# Reading a minibinder's interface with a sigma-70 factor

The target is an RNA polymerase sigma-70 factor from Bacteroidota, or possibly one domain of it. Its site is a helical surface of aromatic, polar and charged side chains, which a 68-residue minibinder faces mainly with β-strands.

Target sequence: MEDFTKKENLLNAIKVGSEDAFTFIFVNYYRDLFSYAFRILNDRNDAQECVQTTFYHIWDIRHKLIIRDSIKSYLYRAVYNNCINIIRQNKLLSKYEERDLLDLYFSRVVQSPQTEMRLIDSETRRAIRTNVDSLPEKCREIFIRCKINGQSQAEVAGILNISVKTVENQMTIALKKLREKLKYFLLF

Starting binder: GLEAVAEATAAEYRRQGFEAEIKQQGEYFFVVVKRYDRQGILHYDRIVVIQADPDGNADVNPLILNRN

Computed backbone of the complex, before any changes:
């Protein structure tokens, strides 16, 4: 039996559709993922749907799955994306401030073994906002639209009249810059 | 309790012609559901999770794992 606490074993098992890998992820992460989704959506049924959709998505893309950082960070970012999709589908995005979405997006990647992911402290929040604001204007716009507001890369490429490849490249640049500037605050 | 619900869930899938296997991990029960086509290729693959809701009743929620 493979040791799924080792990222390589877990990722390889996910890629081949191992039921044990998926039940492992559920048992170890479901309650925390649900709590995170509930914090964003404030609705138990929507939060449950959000987490279920995350599992469906990972299963659907399992053969192409690439996780560069921790499994935990990947799962939380995937749940955030599905929460934003639900918010957009319900036409509720205008009820959220960009800064609050940034805080929620980054809340589970804040560096610290002792940090409870309820609230990011003011210094960390300021650092996140400052470094996002310091991105080149087009790079920042692509990052906010794709990662924070949940627009697809194809959608953003169309709106900005650029290629999908350019959107991908700009997001890669944004994440690299943010990772470097925020490495003492965030676990990517 | 949850085991009985998992057994009933698995039995219902078996009655519908699926293969169903129950496993327990921690506080959860999982029903792994499979059906193969005439060529022996996996046509349907799902995991159902059974867990306690806040009231202590069993929640039965599907997970979709395989659509091959």
């Amino acid at each position: 039996m493979e040791d799924f606490t080792k990222k390589e074993n877990l990722l390889n098992a996910i890629k081949v559709g191992s039921e044990d890998a998926f039940t492992f992820i559920f048992v170890n992460y479901y309650r925390d993922l649900f709590s995170y989704a509930f914090r964003i959506l404030n609705d138990r049924n929507d939060a449950q749907e959000c987490v279920q959709t995350t599992f469906y998505h990972i299963w659907d893309i399992r053969h192409k799955l690439i996780i560069r950082d921790s499994i935990k960070s990947y799962l939380y970012r995937a749940v955030y994306n599905n929460c934003i999709n639900i918010i957009r589908q319900n036409k509720l995005l205008s009820k959220y401030e960009e800064r609050d979405l940034l805080d929620l997006y980054f809340s589970r990647v804040v560096q610290s073994p002792q940090t409870e992911m309820r609230l990011i402290d003011s210094e960390t929040r300021r650092a996140i906002r400052t470094n996002v604001d310091s991105l080149p204007e087009k790079c920042r716009e692509i990052f906010i639209r794709c990662k924070i507001n949940g627009q697809s890369q194809a959608e953003v490429a169309g709106i900005l009249n650029i290629s999908v490849k350019t959107v991908e490249n700009q997001m890669t640049i944004a994440l690299k810059k943010l990772r470097e500037k925020l490495k003492y605050f965030l676990l990517f | 309790g949850l085991e009985a619900v998992a057994e009933a869930t698995a039995a219902e899938y078996r009655r519908q012609g699926f293969e169903a296997e129950i496993k327990q991990q921690g506080e959860y029960f999982f029903v792994v559901v499979k059906r193969y086509d005439r060529q022996g290729i996996l046509h349907y693959d799902r995991i159902v999770v059974i867990q306690a809701d806040p009231d202590g009743n069993a929640d039965v929620n599907p997970l979709i794992l395989n659509r091959n």

Every structure and binding effect here comes from a model, and none is an experimental observation. Mutations always refer to the binder. Each design is built on and compared with the baseline, the best design so far.

## R67N

What happens when a loop arginine becomes a neutral asparagine?

Prediction: The ranking is essentially unchanged, and the baseline stays. Binder R67 only grazes target W59, and asparagine finds no lasting partner, so there seems little to lose. A salt bridge appears between binder E27 and target R31 without lifting the rank.

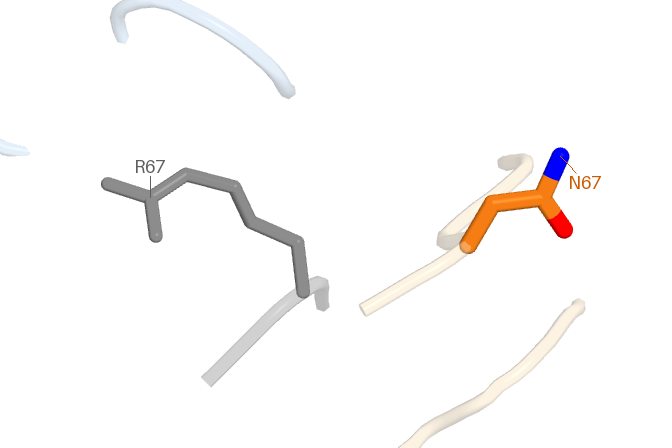
R67N, with the old binder laid onto the new pose, the old side chain gray and the new one orange; target residues, blue in other close-ups, are too distant to draw. These views use one predicted model apiece and draw its polar contacts as dashes; a bond that most other predictions lack is treated as absent in the text.

## I47H/V49M/P62Y/N66W

How does the binder fare with histidine and methionine in strand 3, tyrosine in strand 4 and tryptophan in a loop?

Prediction: It ranks far lower and is set aside. In the baseline, binder I47 rests against target E19 and T23, and binder V49 against target F26. Binder P62 makes a backbone hydrogen bond to target Y56, while binder N66 skims target W59. The variant cannot be placed reliably. Crowding by larger side chains is plausible, but no single mutation can be blamed.

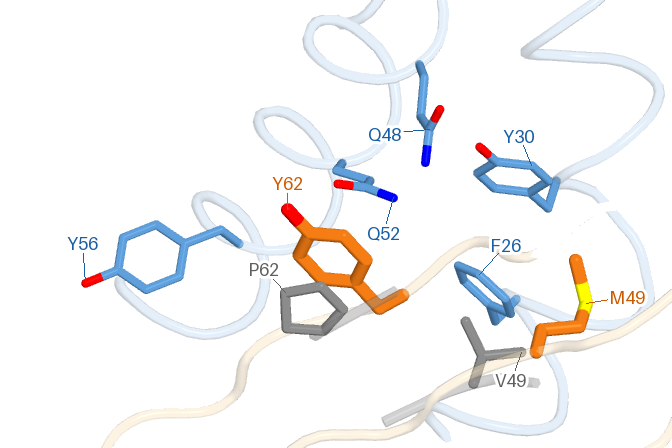
V49M and P62Y, with target F26, Y30, Q48, Q52 and Y56.

## L63D

What does aspartate do in place of a strand 4 leucine?

Prediction: The calculation disfavors it, so leucine stays. Binder L63 lies against target F26 and F55, whereas the variant has no dependable binding geometry. A carboxylate is costly to remove from water, and these rings probably offer little in return.

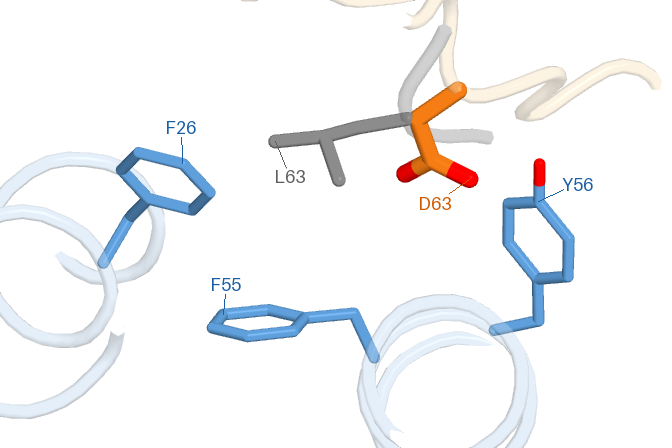
L63D laid onto the earlier design's pose, with target F26, F55 and Y56.

## F30P

How does proline compare with phenylalanine in strand 2?

Prediction: This is a predicted loss, and it is not kept. Binder F30 covers target T23, F26 and V27, while proline reaches only T23. The binder shifts, and its N61 loses a hydrogen bond to target Q48. Reduced packing is a likely cause, and proline, lacking a backbone NH, may also disturb the strand.

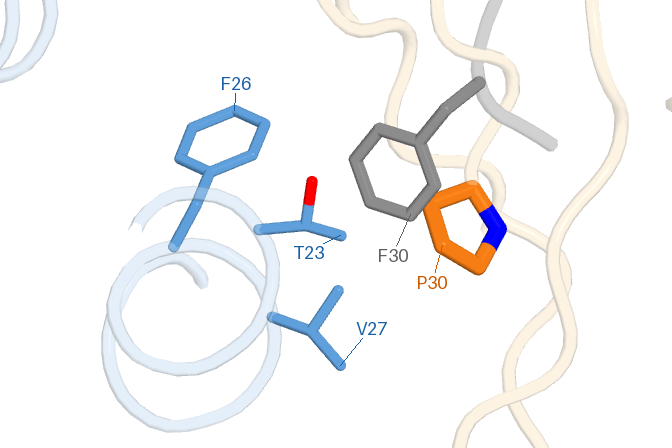
F30P, with target T23, F26 and V27.

## Y28D

What follows when a strand 2 tyrosine becomes aspartate?

Prediction: The design ranks far higher and becomes the baseline. Binder Y28 leans on target F26 and V27, but aspartate instead forms a salt bridge with target R31. The binder repositions, bringing its I47 against target F22, its P54 against target R44, and its D59 into a hydrogen bond with target Q48. The gain probably reflects both the charge pairing and the new fit. Unlike the aspartate at binder position 63, this one has an evident positive partner.

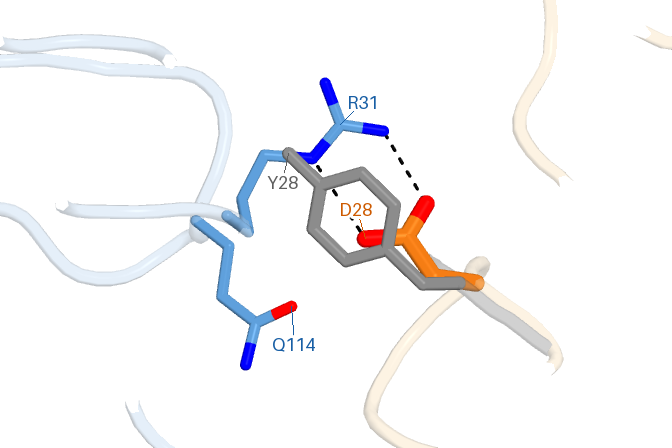
Y28D, with the old binder laid onto the new pose and target R31 and Q114 drawn.

## I47L

Does it matter where this strand 3 side chain branches?

Prediction: The two designs rank about level, so isoleucine remains. Binder I47 now touches target F22 and F26, and leucine keeps both while adding target T23. Elsewhere, binder L63 gains target Y56 and binder Y44 loses target W59. Either aliphatic shape appears to suit this patch.

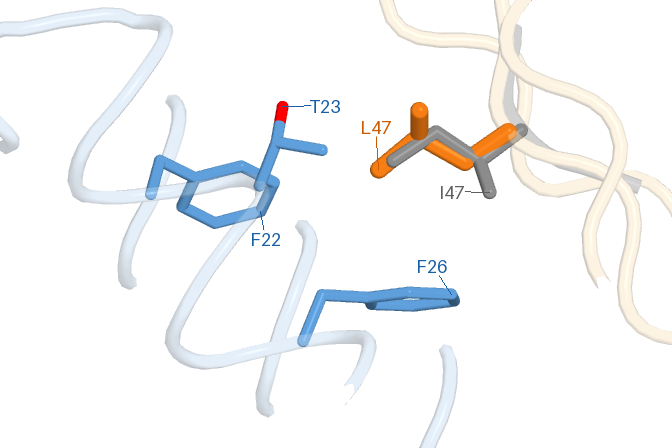
I47L, with target F22, T23 and F26.

## F30N

What if the strand 2 phenylalanine becomes a small polar amide?

Prediction: The variant is expected to be a much weaker binder and is dropped. Binder F30 sits against target F26, V27 and Y30, whereas asparagine scarcely reaches target T23. The binder moves, and its D28 loses the salt bridge to target R31. New bridges from binder K23 to target E19 and D20 do not make up the difference. Together with F30P, this suggests that the ring's broad nonpolar surface helps seat the binder.

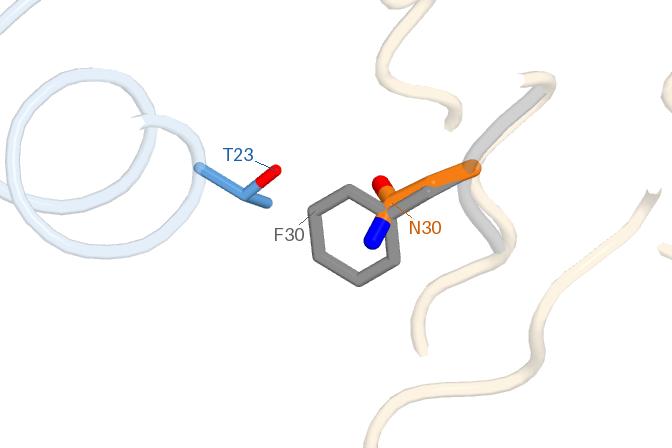
F30N, with the old binder laid onto the new pose and target T23 drawn.

## I41V/Y44L/Q51M/L65F

What comes of placing valine, leucine and methionine in strand 3 and phenylalanine in a loop?

Prediction: The combination is favored by the calculation and carries forward as the baseline. Binder L65 touches target F22 and W59; phenylalanine keeps these, extends to target F26 and Y56, and makes a backbone hydrogen bond to W59. Binder Q51 meets only target Y30, while methionine also reaches target R31 and F34.

Binder L44 gives up tyrosine's side-chain hydrogen bonds to target E19 and T23, but retains its backbone bond to E19 and its packing against target E19, F22 and W59. Binder position 41 has no persistent contact before or after. Fuller coverage of the target's aromatic rings may explain the gain, although no mutation is tested alone.

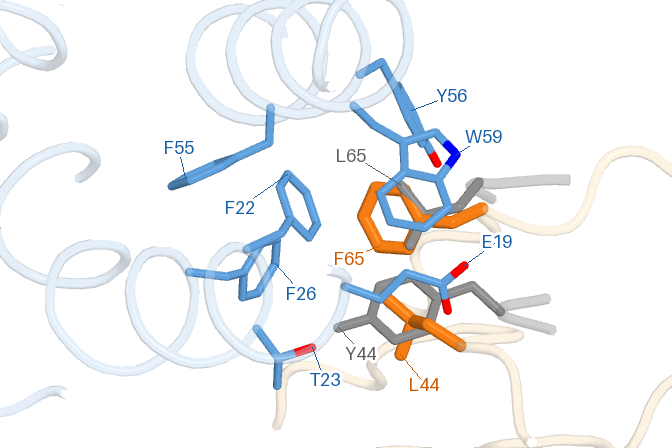
Y44L and L65F, with target E19, F22, T23, F26, F55, Y56 and W59.

## D59N

What is the effect of neutralizing a strand 4 aspartate?

Prediction: There is no clear gain or loss, and the baseline holds. Binder D59 forms a salt bridge with target R44 and a hydrogen bond with target Q48. Asparagine merely brushes Q48, which binder N61 now also contacts. The lost bonds may be worth little more than the bonds these groups can make with water.

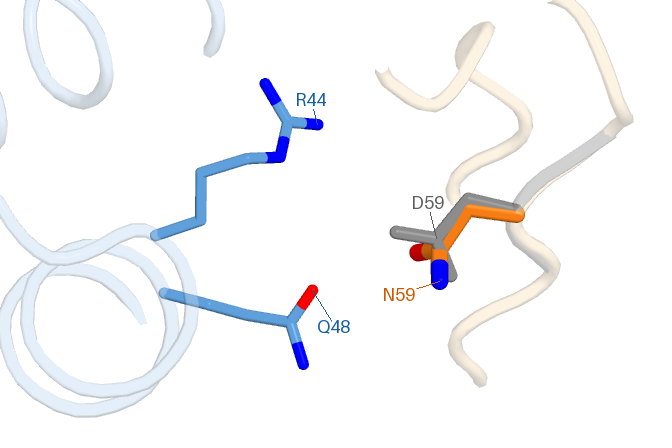
D59N, with target R44 and Q48.

## P54W

How does tryptophan perform in place of a loop proline?

Prediction: It ranks about the same and is not adopted. Binder P54 rests on target R44, which tryptophan only just reaches. The larger ring apparently finds no useful extra surface.

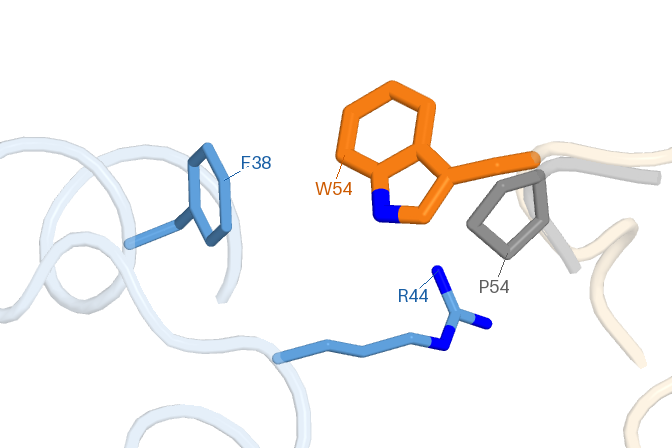
P54W, with target F38 and R44.

## Q25K

What does a positive charge do at this strand 1 position?

Prediction: The calculation shows no real preference, so glutamine stays. Binder Q25 lightly touches target V27 and N28, while lysine lies against N28 and hydrogen-bonds to it. The cost of restraining a flexible lysine may offset that added contact.

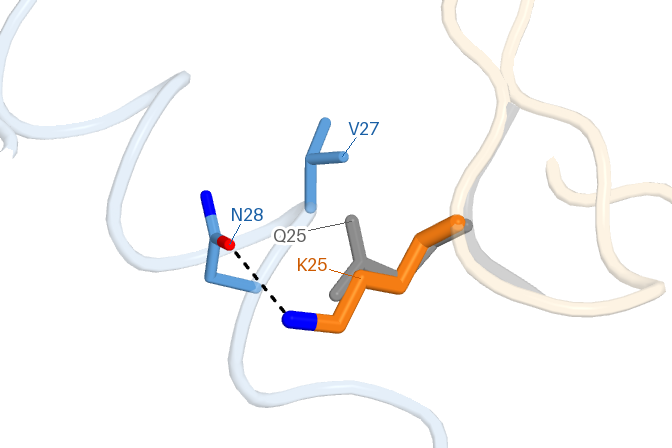
Q25K, with target V27 and N28.

## D59G

What happens when the strand 4 aspartate loses its side chain altogether?

Prediction: The rank hardly moves, leaving the baseline in place. Glycine gives up the bonds to target R44 and Q48 and holds no stable contact. Alongside D59N, this implies that a modelled salt bridge can add little net affinity.

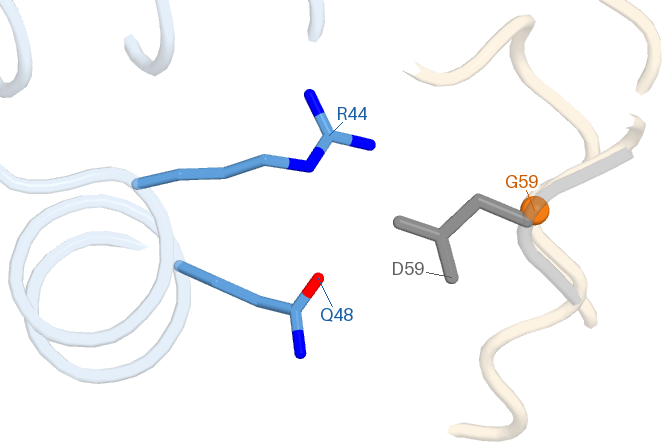
D59G, with target R44 and Q48.

## Q25L/F30W/A52W/F65W

How does the design respond to leucine in strand 1 and tryptophans in strands 2 and 3 and a loop?

Prediction: The result is a large predicted loss, and none of the mutations is kept. Binder W65 still meets target F22 and W59, but lacks phenylalanine's contacts with target F26 and Y56 and its backbone bond to W59. Binder L44 also parts from target F22 and W59.

Binder W30 keeps the same partners as phenylalanine, binder L25 settles against target V27, and binder W52 loses alanine's faint contact with target R44. A poorer fit around target W59 is a plausible cause, though the individual effects cannot be separated.

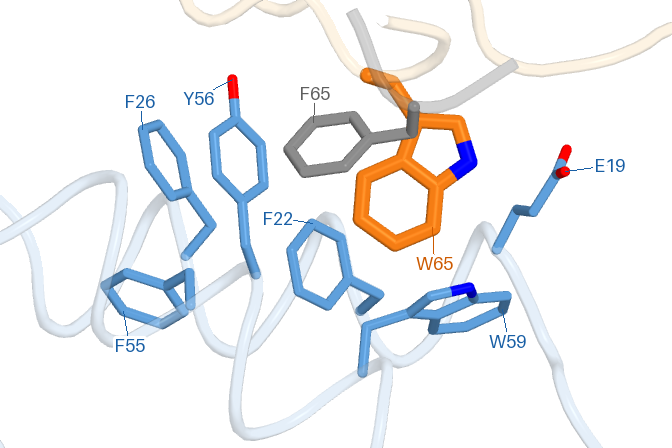
F65W, with target E19, F22, F26, F55, Y56 and W59.

## L44Q/I47K/V49K/L63V

What results from glutamine and lysines in strand 3, together with valine in strand 4?

Prediction: This design is strongly disfavored by the calculation and is discarded. In the baseline, binder L44, I47 and V49 together cover target E19, F22, T23, F26, Y30 and W59, and binder L63 meets target F26, Q52 and Y56. The variant's placement is too uncertain to assign contacts. Polar and charged groups probably suit this largely aromatic surface poorly, and the shorter valine may contribute.

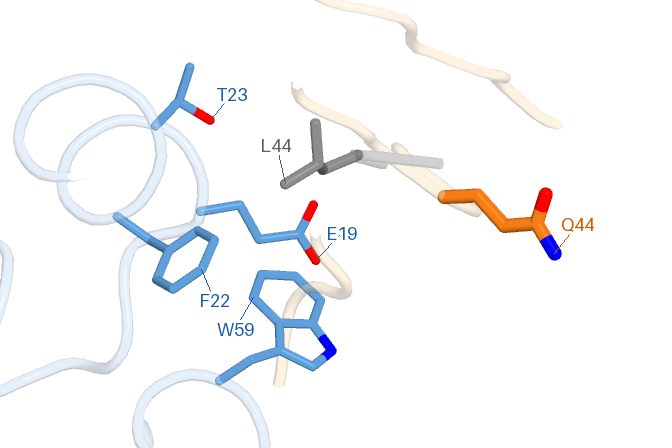
L44Q laid onto the earlier design's pose, with target E19, F22, T23 and W59.

## V32T/I47F/D53V/L63H

Where does a design rank with threonine in strand 2, phenylalanine and valine in strand 3, and histidine in strand 4?

Prediction: It ranks far lower, so the baseline stands. Binder T32 loosens valine's contact with target T23, and binder H63 keeps target F26 and Q52 but loses Y56. Binder L44 again separates from target F22 and W59. In exchange, binder F47 adds target F22, and binder V53 closes on target R44. Disrupted nonpolar packing may outweigh these additions, but the contacts do not single out a cause.

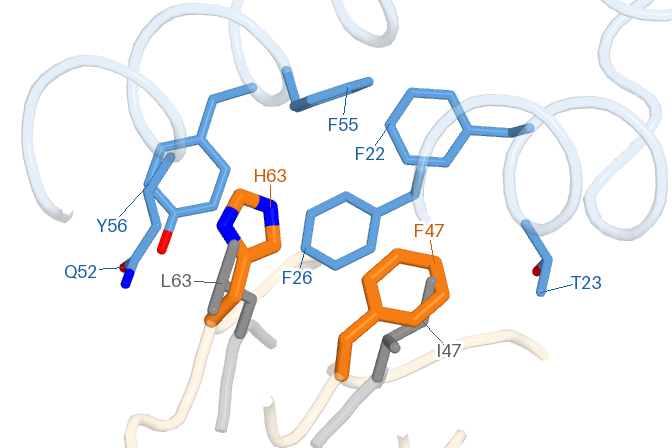
L63H and I47F, with target F22, T23, F26, Q52, F55 and Y56.

## Y28D/I41V/Y44L/Q51M/L65F

The best design overall combines Y28D with I41V/Y44L/Q51M/L65F. It ranks far higher than the start, and its interface is predicted with confidence.

Final binder: GLEAVAEATAAEYRRQGFEAEIKQQGEDFFVVVKRYDRQGVLHLDRIVVIMADPDGNADVNPLIFNRN

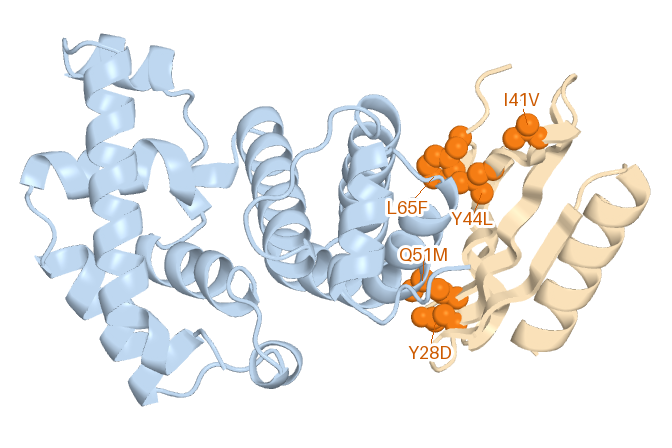
The whole final complex, with the target pale blue, the binder pale orange and the side chains that differ from the start as orange spheres.

What does this target want from a binder? The predictions favor a fitted nonpolar face over target F22, F26, Y30, Y56 and W59. The binder supplies it with phenylalanines at 30 and 65, aliphatic side chains at 44, 47, 49 and 63, and methionine at 51. Single mutations support binder F30 and L63 and show that position 47 also accepts leucine, while the other preferences rest on combined changes. Beside this face, the predictions favor aspartate at binder position 28, paired with target R31.

Binder positions 25, 54, 59 and 67 tolerate the single mutations tried. The calculations argue against proline or asparagine at binder position 30, aspartate at 63, and combinations that bring polar groups or much bulkier side chains into the nonpolar face.